The surface covered by the binder was made up of a short loop, the helix that follows it and a small part of another helix. It belonged to a bacterial polymerase nucleotidyl transferase domain-containing protein, and the binder was a 118-residue nanobody. All structures and binding effects described here are predictions, and none of the nanobodies was made or assayed.

Target sequence: MPRLEKREEILEKLGELKPLLKQEYGVVKLGLFGSVAWGDNTEDSDVDILIEVQRPKFTLFDFVGLKQFLEEKLNCKVDLVMERAIKPRLRKSIFSEVIYV

Starting nanobody sequence: QVQLQESGGGLVQPGGSLRLSCIASGRTFSINAMGWFRQVPGKERTFVSGIELDDGDSYYVNSVKGRFTISRDRAKNTVYLQMNSLKPEDTAVYYCAAEDDEIWEFYWGQGTQVTVSS

Predicted complex (target, then binder):
């Protein structure tokens, strides 16, 4: 049986954060993927989060700052992925499993 | 291809001030932003502050807002971090970082120790 307790907790928190992320970082899409989304995570699993940003300038410093913000708010290690930085061969697999909030 | 050299670290009492400097050299034409991270032994390197070299937009982690000020000298490919009202929890090795637009990666300096102790 998939473990869905952490998935639902993370999705709820991401949904609550989405308006702030749009305002402060220009995030227009926010989703969960990977082991937590499938329910086969462990206690130590990273939380895989996909973002799509629409803002004139979004630097690597913005990315690192956002990652640290999410880790603080979710109290777990976050693997943050920008949509435009996904390697072409991985796009289909990631987009097939992502759960957007 | 890019080298970063930090300076300005040291030992200071709580409430004191230090100014860090970082000079970038080598192939710097694609460097568009520079900044500072810090690392406490046994923990991951964390973001402190960054500045965009073209327009001066600056970023700070919440714990240093109002106490640290980042600035740059575009002519010298240099950034500065003015650290005021230092606290013991600011004790760390501070690393300069430079963002390269072409590779979406940081170049790193060697680090400079900042110790805040009474």
């Amino acid at each position: 049986m998939p473990r869905l307790e952490k998935r639902e907790e993370i999705l709820e928190k991401l949904g609550e954060l989405k308006p702030l992320l749009k305002q402060e970082y220009g995030v227009v899409k926010l989703g969960l993927f990977g082991s937590v989304a499938w329910g086969d995570n462990t206690e130590d699993s990273d939380v895989d989060i996909l973002i799509e940003v629409q803002r004139p300038k979004f630097t690597l410093f913005d990315f690192v700052g956002l990652k640290q913000f999410l880790e603080e708010k979710l109290n777990c290690k976050v693997d943050l992925v920008m949509e435009r930085a996904i390697k072409p061969r991985l796009r289909k697999s990631i987009f097939s499993e992502v759960i957007y909030v | 291809q890019v080298q970063l050299q930090e300076s300005g670290g040291g030992l200071v009492q709580p409430g004191g001030s230090l100014r860090l400097s970082c000079i970038a050299s080598g192939r710097t034409f694609s460097i568009n932003a520079m900044g500072w991270f810090r690392q406490v032994p046994g923990k991951e390197r964390t973001f402190v502050s960054g500045i965009e070299l073209d327009d001066g937009d600056s970023y700070y982690v919440n714990s240093v807002k109002g106490r640290f000020t980042i600035s740059r000298d575009r002519a010298k490919n240099t950034v500065y971090l003015q650290m005021n009202s230092l606290k013991p929890e600011d004790t760390a090795v501070y690393y300069c970082a430079a963002e390269d637009d072409e590779i979406w990666e940081f170049y790193w300096g060697q680090g400079t120790q900042v110790t805040v102790s009474s």

Residues were numbered sequentially along each chain, without an antibody numbering scheme. On the target, the loop ran from R55 to T59, the following helix contributed L60 to G65, Q68 and F69, and the other helix contributed E24 and Y25. The starting nanobody could not be placed on the target with confidence. In each round, a script made one or two swaps in the current lead, the best design up to that point, and the variant was compared with it.

Round 1 introduced Y59K in CDR2, and the modelled interface improved greatly. The nanobody now took up a defined position, in which its K59 hydrogen-bonded to the backbone of target E24 and lay against target Y25. Lysine's long aliphatic stem and terminal amine suit this pairing of an aromatic ring with a backbone acceptor, which probably outweighed the nearby positive charge of target R55. The variant became the current lead.

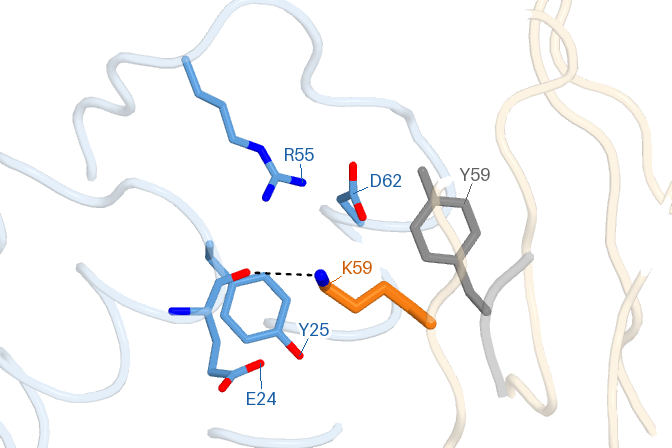
Y59K is shown beside target E24, Y25, R55 and D62, with the old side chain in gray, the new one in orange and target residues in blue. The close-ups each come from a single predicted structure, whose polar contacts are dashed; the text counts only contacts that most of the models share.

In round 2, E105D in CDR3 left the modelled interface essentially unchanged. Glutamate and aspartate alike only grazed target L60, so shortening the side chain appeared to alter little. The current lead stayed in place.

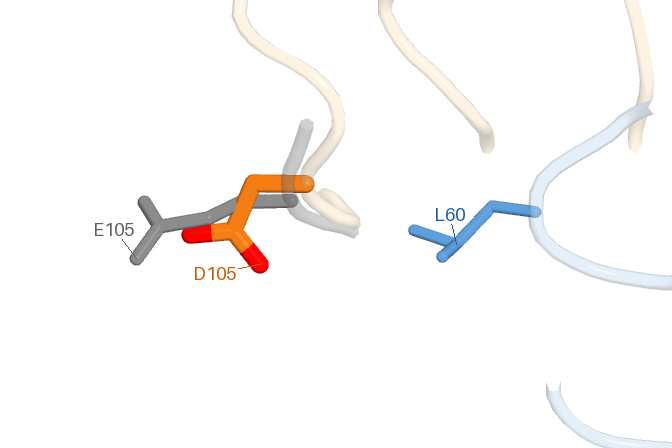
E105D is shown with target L60.

Round 3 combined A33L in CDR1 with D54M in CDR2, and the modelled interface deteriorated. Leucine rested on target T59 and F61 as alanine had, but methionine found no stable partner to replace the salt bridge from D54 to target K57. Elsewhere, nanobody F47 lost contact with target G65, nanobody A97 lost contact with target F61, and nanobody E44 switched its salt bridge from target K77 to K67. Either crowding at position 33 or the missing charge pair could have been responsible, and neither swap was kept.

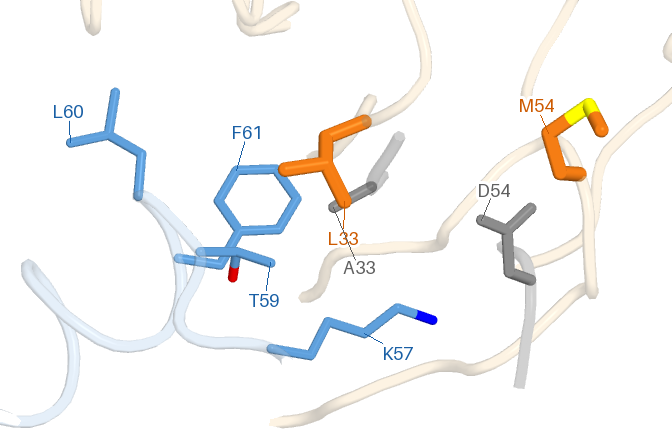
A33L and D54M are shown with target K57, T59, L60 and F61.

With G35I in CDR1 and A97W in CDR3, round 4 produced a large deterioration of the modelled interface. In the current lead, G35 had lightly touched target F61 and A97 had sat against it, whereas the variant had no dependable binding position. Both swaps added bulk around the same aromatic ring and may have filled the space it needed, although their effects could not be separated here.

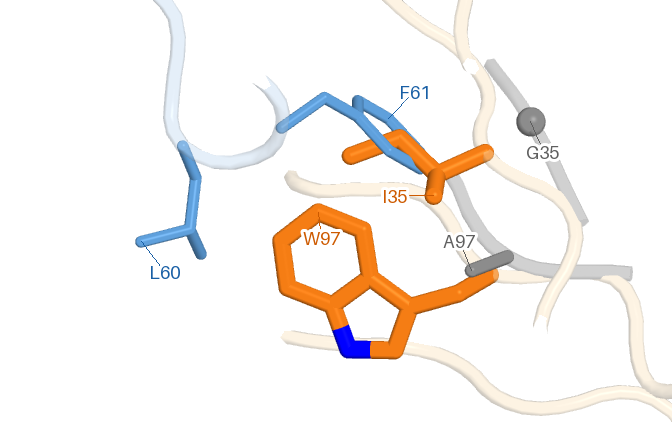
A97W and G35I are shown near target L60 and F61, with the variant superimposed on the earlier design's pose.

Round 5 tested E99D in CDR3, and the modelled interface deteriorated. E99 had lain along target T59, L60 and F61 while hydrogen-bonding to the backbone of L60. Aspartate preserved that bond and the contacts with L60 and F61 but no longer reached T59. Since the charge was the same, the extra methylene of glutamate seemed to matter for the fit.

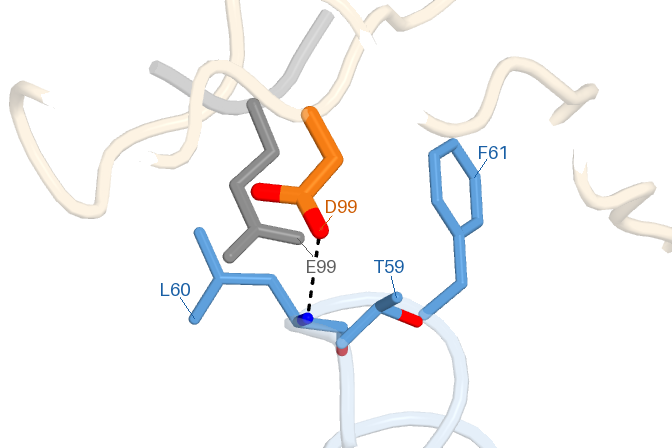
E99D is shown with target T59, L60 and F61.

F106L, also in CDR3, followed in round 6 and caused the modelled interface to deteriorate. The phenylalanine had covered a hydrophobic patch formed by target L60, F61 and V64. With leucine, the placement of the nanobody became uncertain, suggesting that a smaller, branched side chain was a poor substitute for the broad ring.

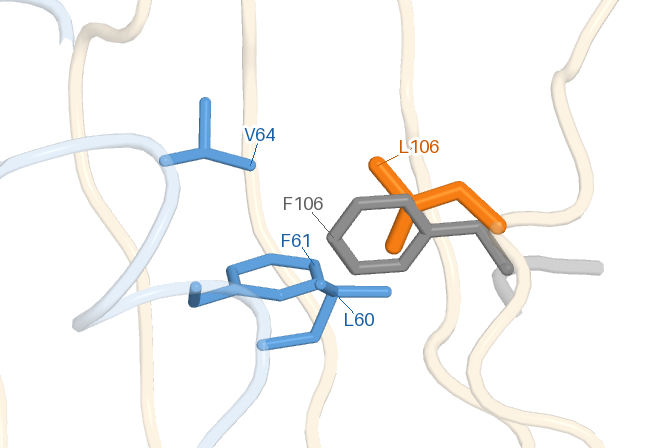
F106L is shown with target L60, F61 and V64.

Round 7 tried F106M, under which the modelled interface deteriorated sharply. The ring's contacts with target L60, F61 and V64 again gave way to an unresolved binding position. Methionine is hydrophobic and flexible but lacks a rigid, flat face, so shape probably mattered here as well as hydrophobicity. The current lead retained F106.

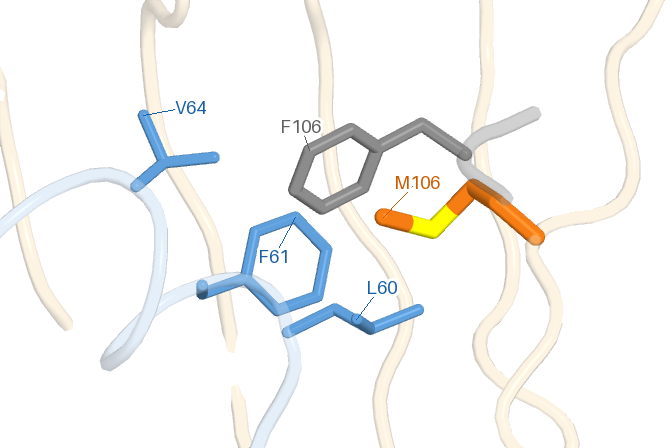
F106M is shown with target L60, F61 and V64.

In round 8, G35I was made alone, and the deterioration of the modelled interface was severe. Glycine had only brushed target F61, yet with isoleucine the nanobody could not be reliably positioned. The branched side chain may have intruded on F61 or disturbed the nanobody's own packing. This swap was therefore sufficient for a loss like that of round 4, leaving the effect of A97W unknown.

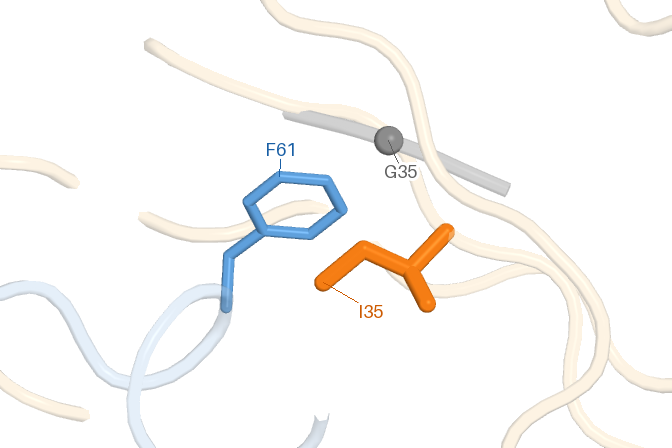
G35I is shown with target F61.

Round 9 paired D57Y in CDR2 with F106V, and the modelled interface deteriorated substantially. Nanobody D57 had been in marginal contact with target R55, while F106 had covered target L60, F61 and V64. No trustworthy complex emerged for the variant. Losing the ring at position 106 was a plausible cause given the earlier rounds, but a contribution from D57Y could not be excluded.

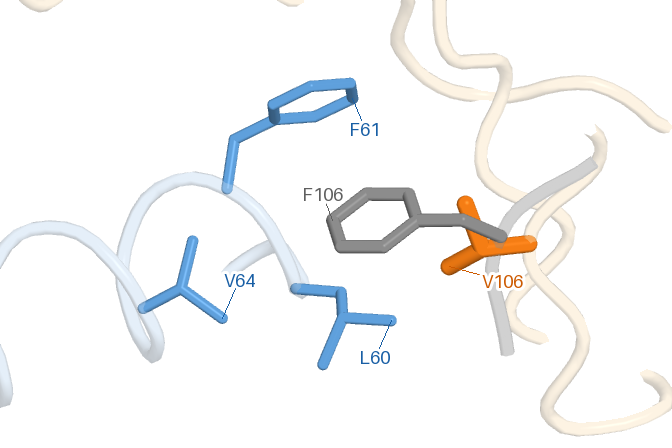
F106V is shown near target L60, F61 and V64, with the variant superimposed on the earlier design's pose.

After A98P in round 10, the modelled interface deteriorated. This CDR3 alanine had made only glancing contact with target F61, which did little to explain why the proline variant lacked a well-defined position. Proline restricts the backbone and removes an amide hydrogen, so it may have distorted the base of the loop between A97 and E99.

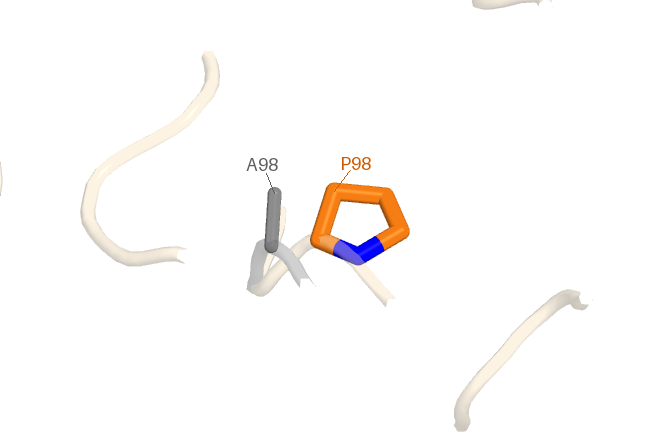
A98P is shown with no target residue close enough to be drawn.

Round 11 made the swap E99L, and the modelled interface deteriorated heavily. Glutamate's contacts with target T59, L60 and F61 were replaced by an uncertain placement. Leucine might suit the hydrophobic neighbours, but its side chain cannot hydrogen-bond to the backbone of target L60. Together with E99D, this suggested that the position needed both a polar tip and sufficient reach. The current lead still carried only Y59K.

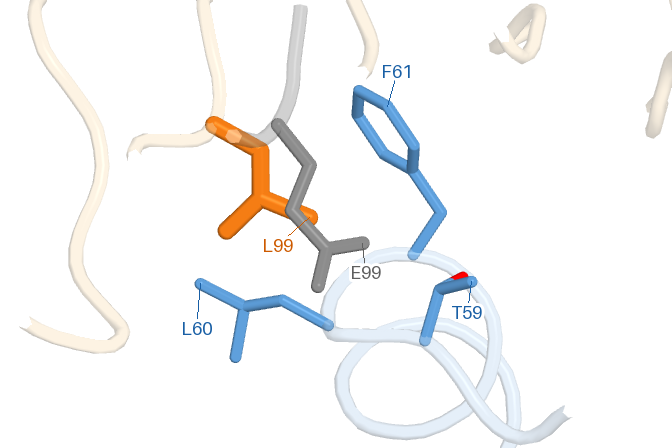
E99L is shown with target T59, L60 and F61.

Round 12 brought E52K and D54P together in CDR2, and the modelled interface improved. E52 had simply rested against target K57. The new lysine hydrogen-bonded to the backbone of that residue, lay on target T59 and formed a salt bridge with target D62, although it also came near the like-charged target R55. P54 had no lasting target contact, so the bridge from D54 to target K57 disappeared, as did that from nanobody E44 to target K77. The lysine's interactions offered the likelier explanation, but the proline could also have helped by shaping the loop. Both swaps were carried into the current lead.

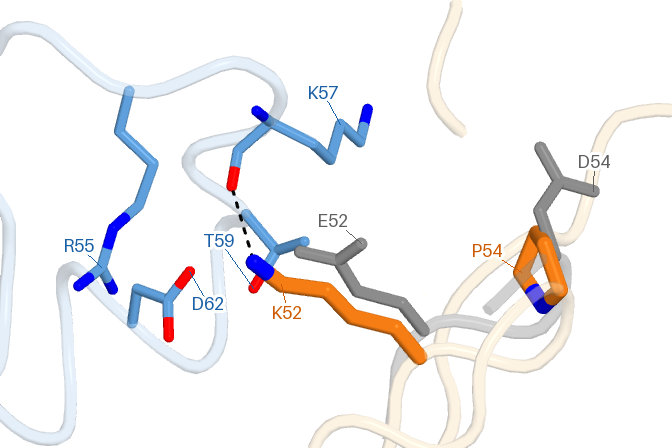
E52K and D54P are shown with target R55, K57, T59 and D62.

A33I was examined in round 13, with a marked deterioration of the modelled interface. Isoleucine touched target T59 and F61 just as alanine had. However, nanobody K52 lost its hydrogen bond to the target K57 backbone, its contact with T59 and its salt bridge with D62. The larger side chain apparently displaced a useful neighbour without gaining a new partner.

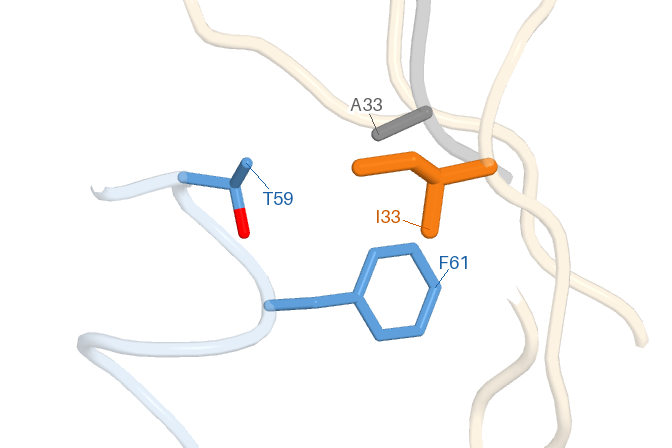
A33I is shown with target T59 and F61.

In round 14, K52Y was combined with F106M, and the modelled interface deteriorated. Tyrosine lay against target K57 and T59 but reproduced neither the lysine's backbone hydrogen bond nor its salt bridge with target D62. Methionine kept contact with target L60 and F61 but lost V64. Either change could have contributed, and both were discarded.

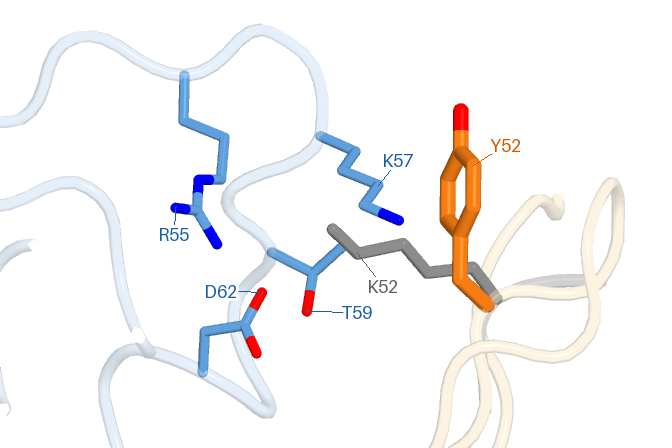
K52Y is shown with target R55, K57, T59 and D62.

Round 15 applied the reversion K59Y, whereupon the modelled interface deteriorated greatly. In the current lead, K59 had bonded to the backbone of target E24, leaned on Y25 and also formed a salt bridge with D62. Tyrosine merely rested against target D62, and a new contact between nanobody F47 and target V64 did not compensate. As in round 1, lysine's reach and charge appeared to be worth more than the cost of sitting near target R55.

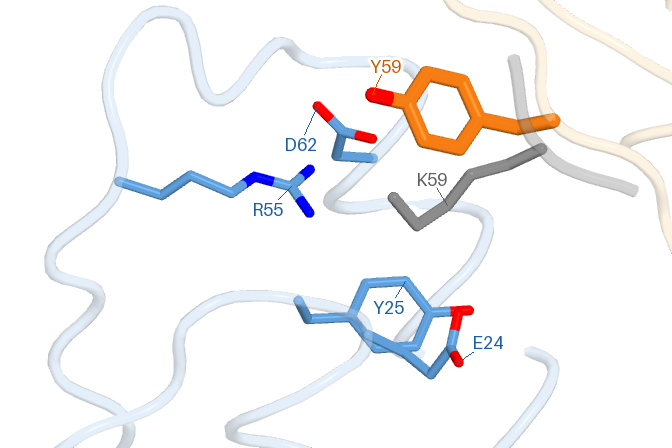
K59Y is shown with target E24, Y25, R55 and D62.

A33F, in round 16, led to a steep deterioration of the modelled interface. Alanine had fitted against target T59 and F61, but with phenylalanine the model did not settle on a binding position. Leucine, isoleucine and phenylalanine had now all appeared here in poorer variants, the first alongside another swap, which pointed to a space too tight for a large side chain.

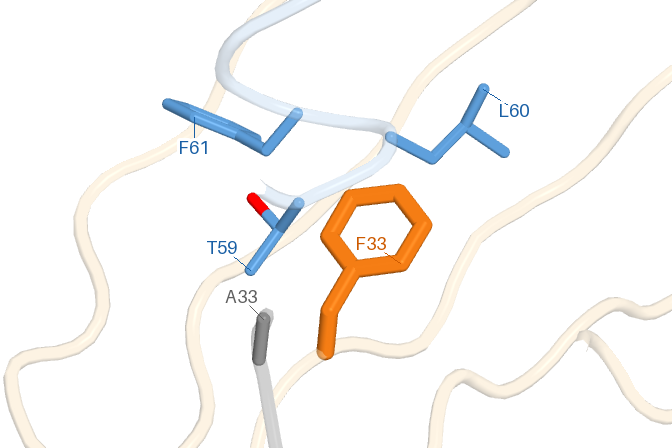
A33F is shown with target T59, L60 and F61.

Round 17 introduced G50R in CDR2, and the modelled interface improved considerably. Glycine had scarcely reached target F61, whereas arginine lay against the ring and formed a salt bridge with target D62. Nanobody K52 and K59 both gave up their bridges to D62, and K59 gained one with target E24. Arginine probably suited the site because its stem could cover a hydrophobic residue while its charged end met the adjacent acid, freeing K59 for another partner. The variant became the current lead.

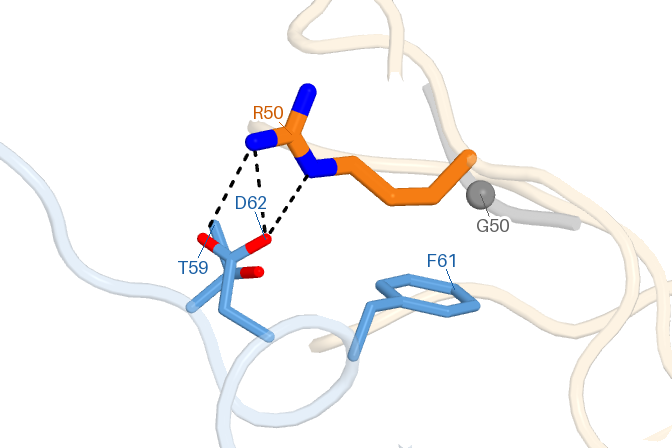
G50R is shown with target T59, F61 and D62.

The round 17 design was the best overall, carrying G50R, E52K, D54P and Y59K, all in CDR2. Its modelled interface was greatly improved over the start and was predicted with confidence.

Final nanobody sequence: QVQLQESGGGLVQPGGSLRLSCIASGRTFSINAMGWFRQVPGKERTFVSRIKLPDGDSKYVNSVKGRFTISRDRAKNTVYLQMNSLKPEDTAVYYCAAEDDEIWEFYWGQGTQVTVSS

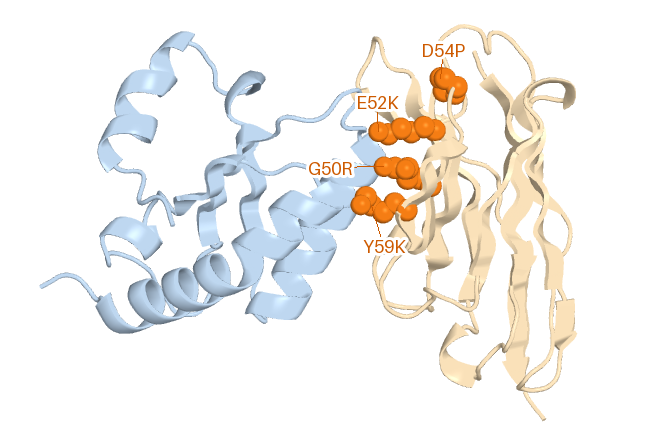
The whole final complex is shown with the target in pale blue, the nanobody in pale orange and the side chains that differ from the start as orange spheres.

Taken together, the predictions favored a binder that enclosed target F61 and the hydrophobic residues around it. Nanobody A33, F37, F47, R50, A97, E99 and F106 all met that ring. In the framework, F37 also covered target V64, while F47 lay on target G65 and made a backbone hydrogen bond to Q68. In CDR3, W104 covered target T59, L60 and F63. Position 106 was best served by phenylalanine, against target L60 and F61, and position 99 by a glutamate that both reached target T59 and bonded to the L60 backbone.

Beside this core, the predictions favored long, positively charged side chains in CDR2: R50 for target D62, K52 for the target K57 backbone, and K59 for target E24 and Y25. They disfavored added bulk at nanobody positions 33 and 35, proline at 98, a shorter or nonpolar residue at 99, loss of the ring at 106 and tyrosine at 59.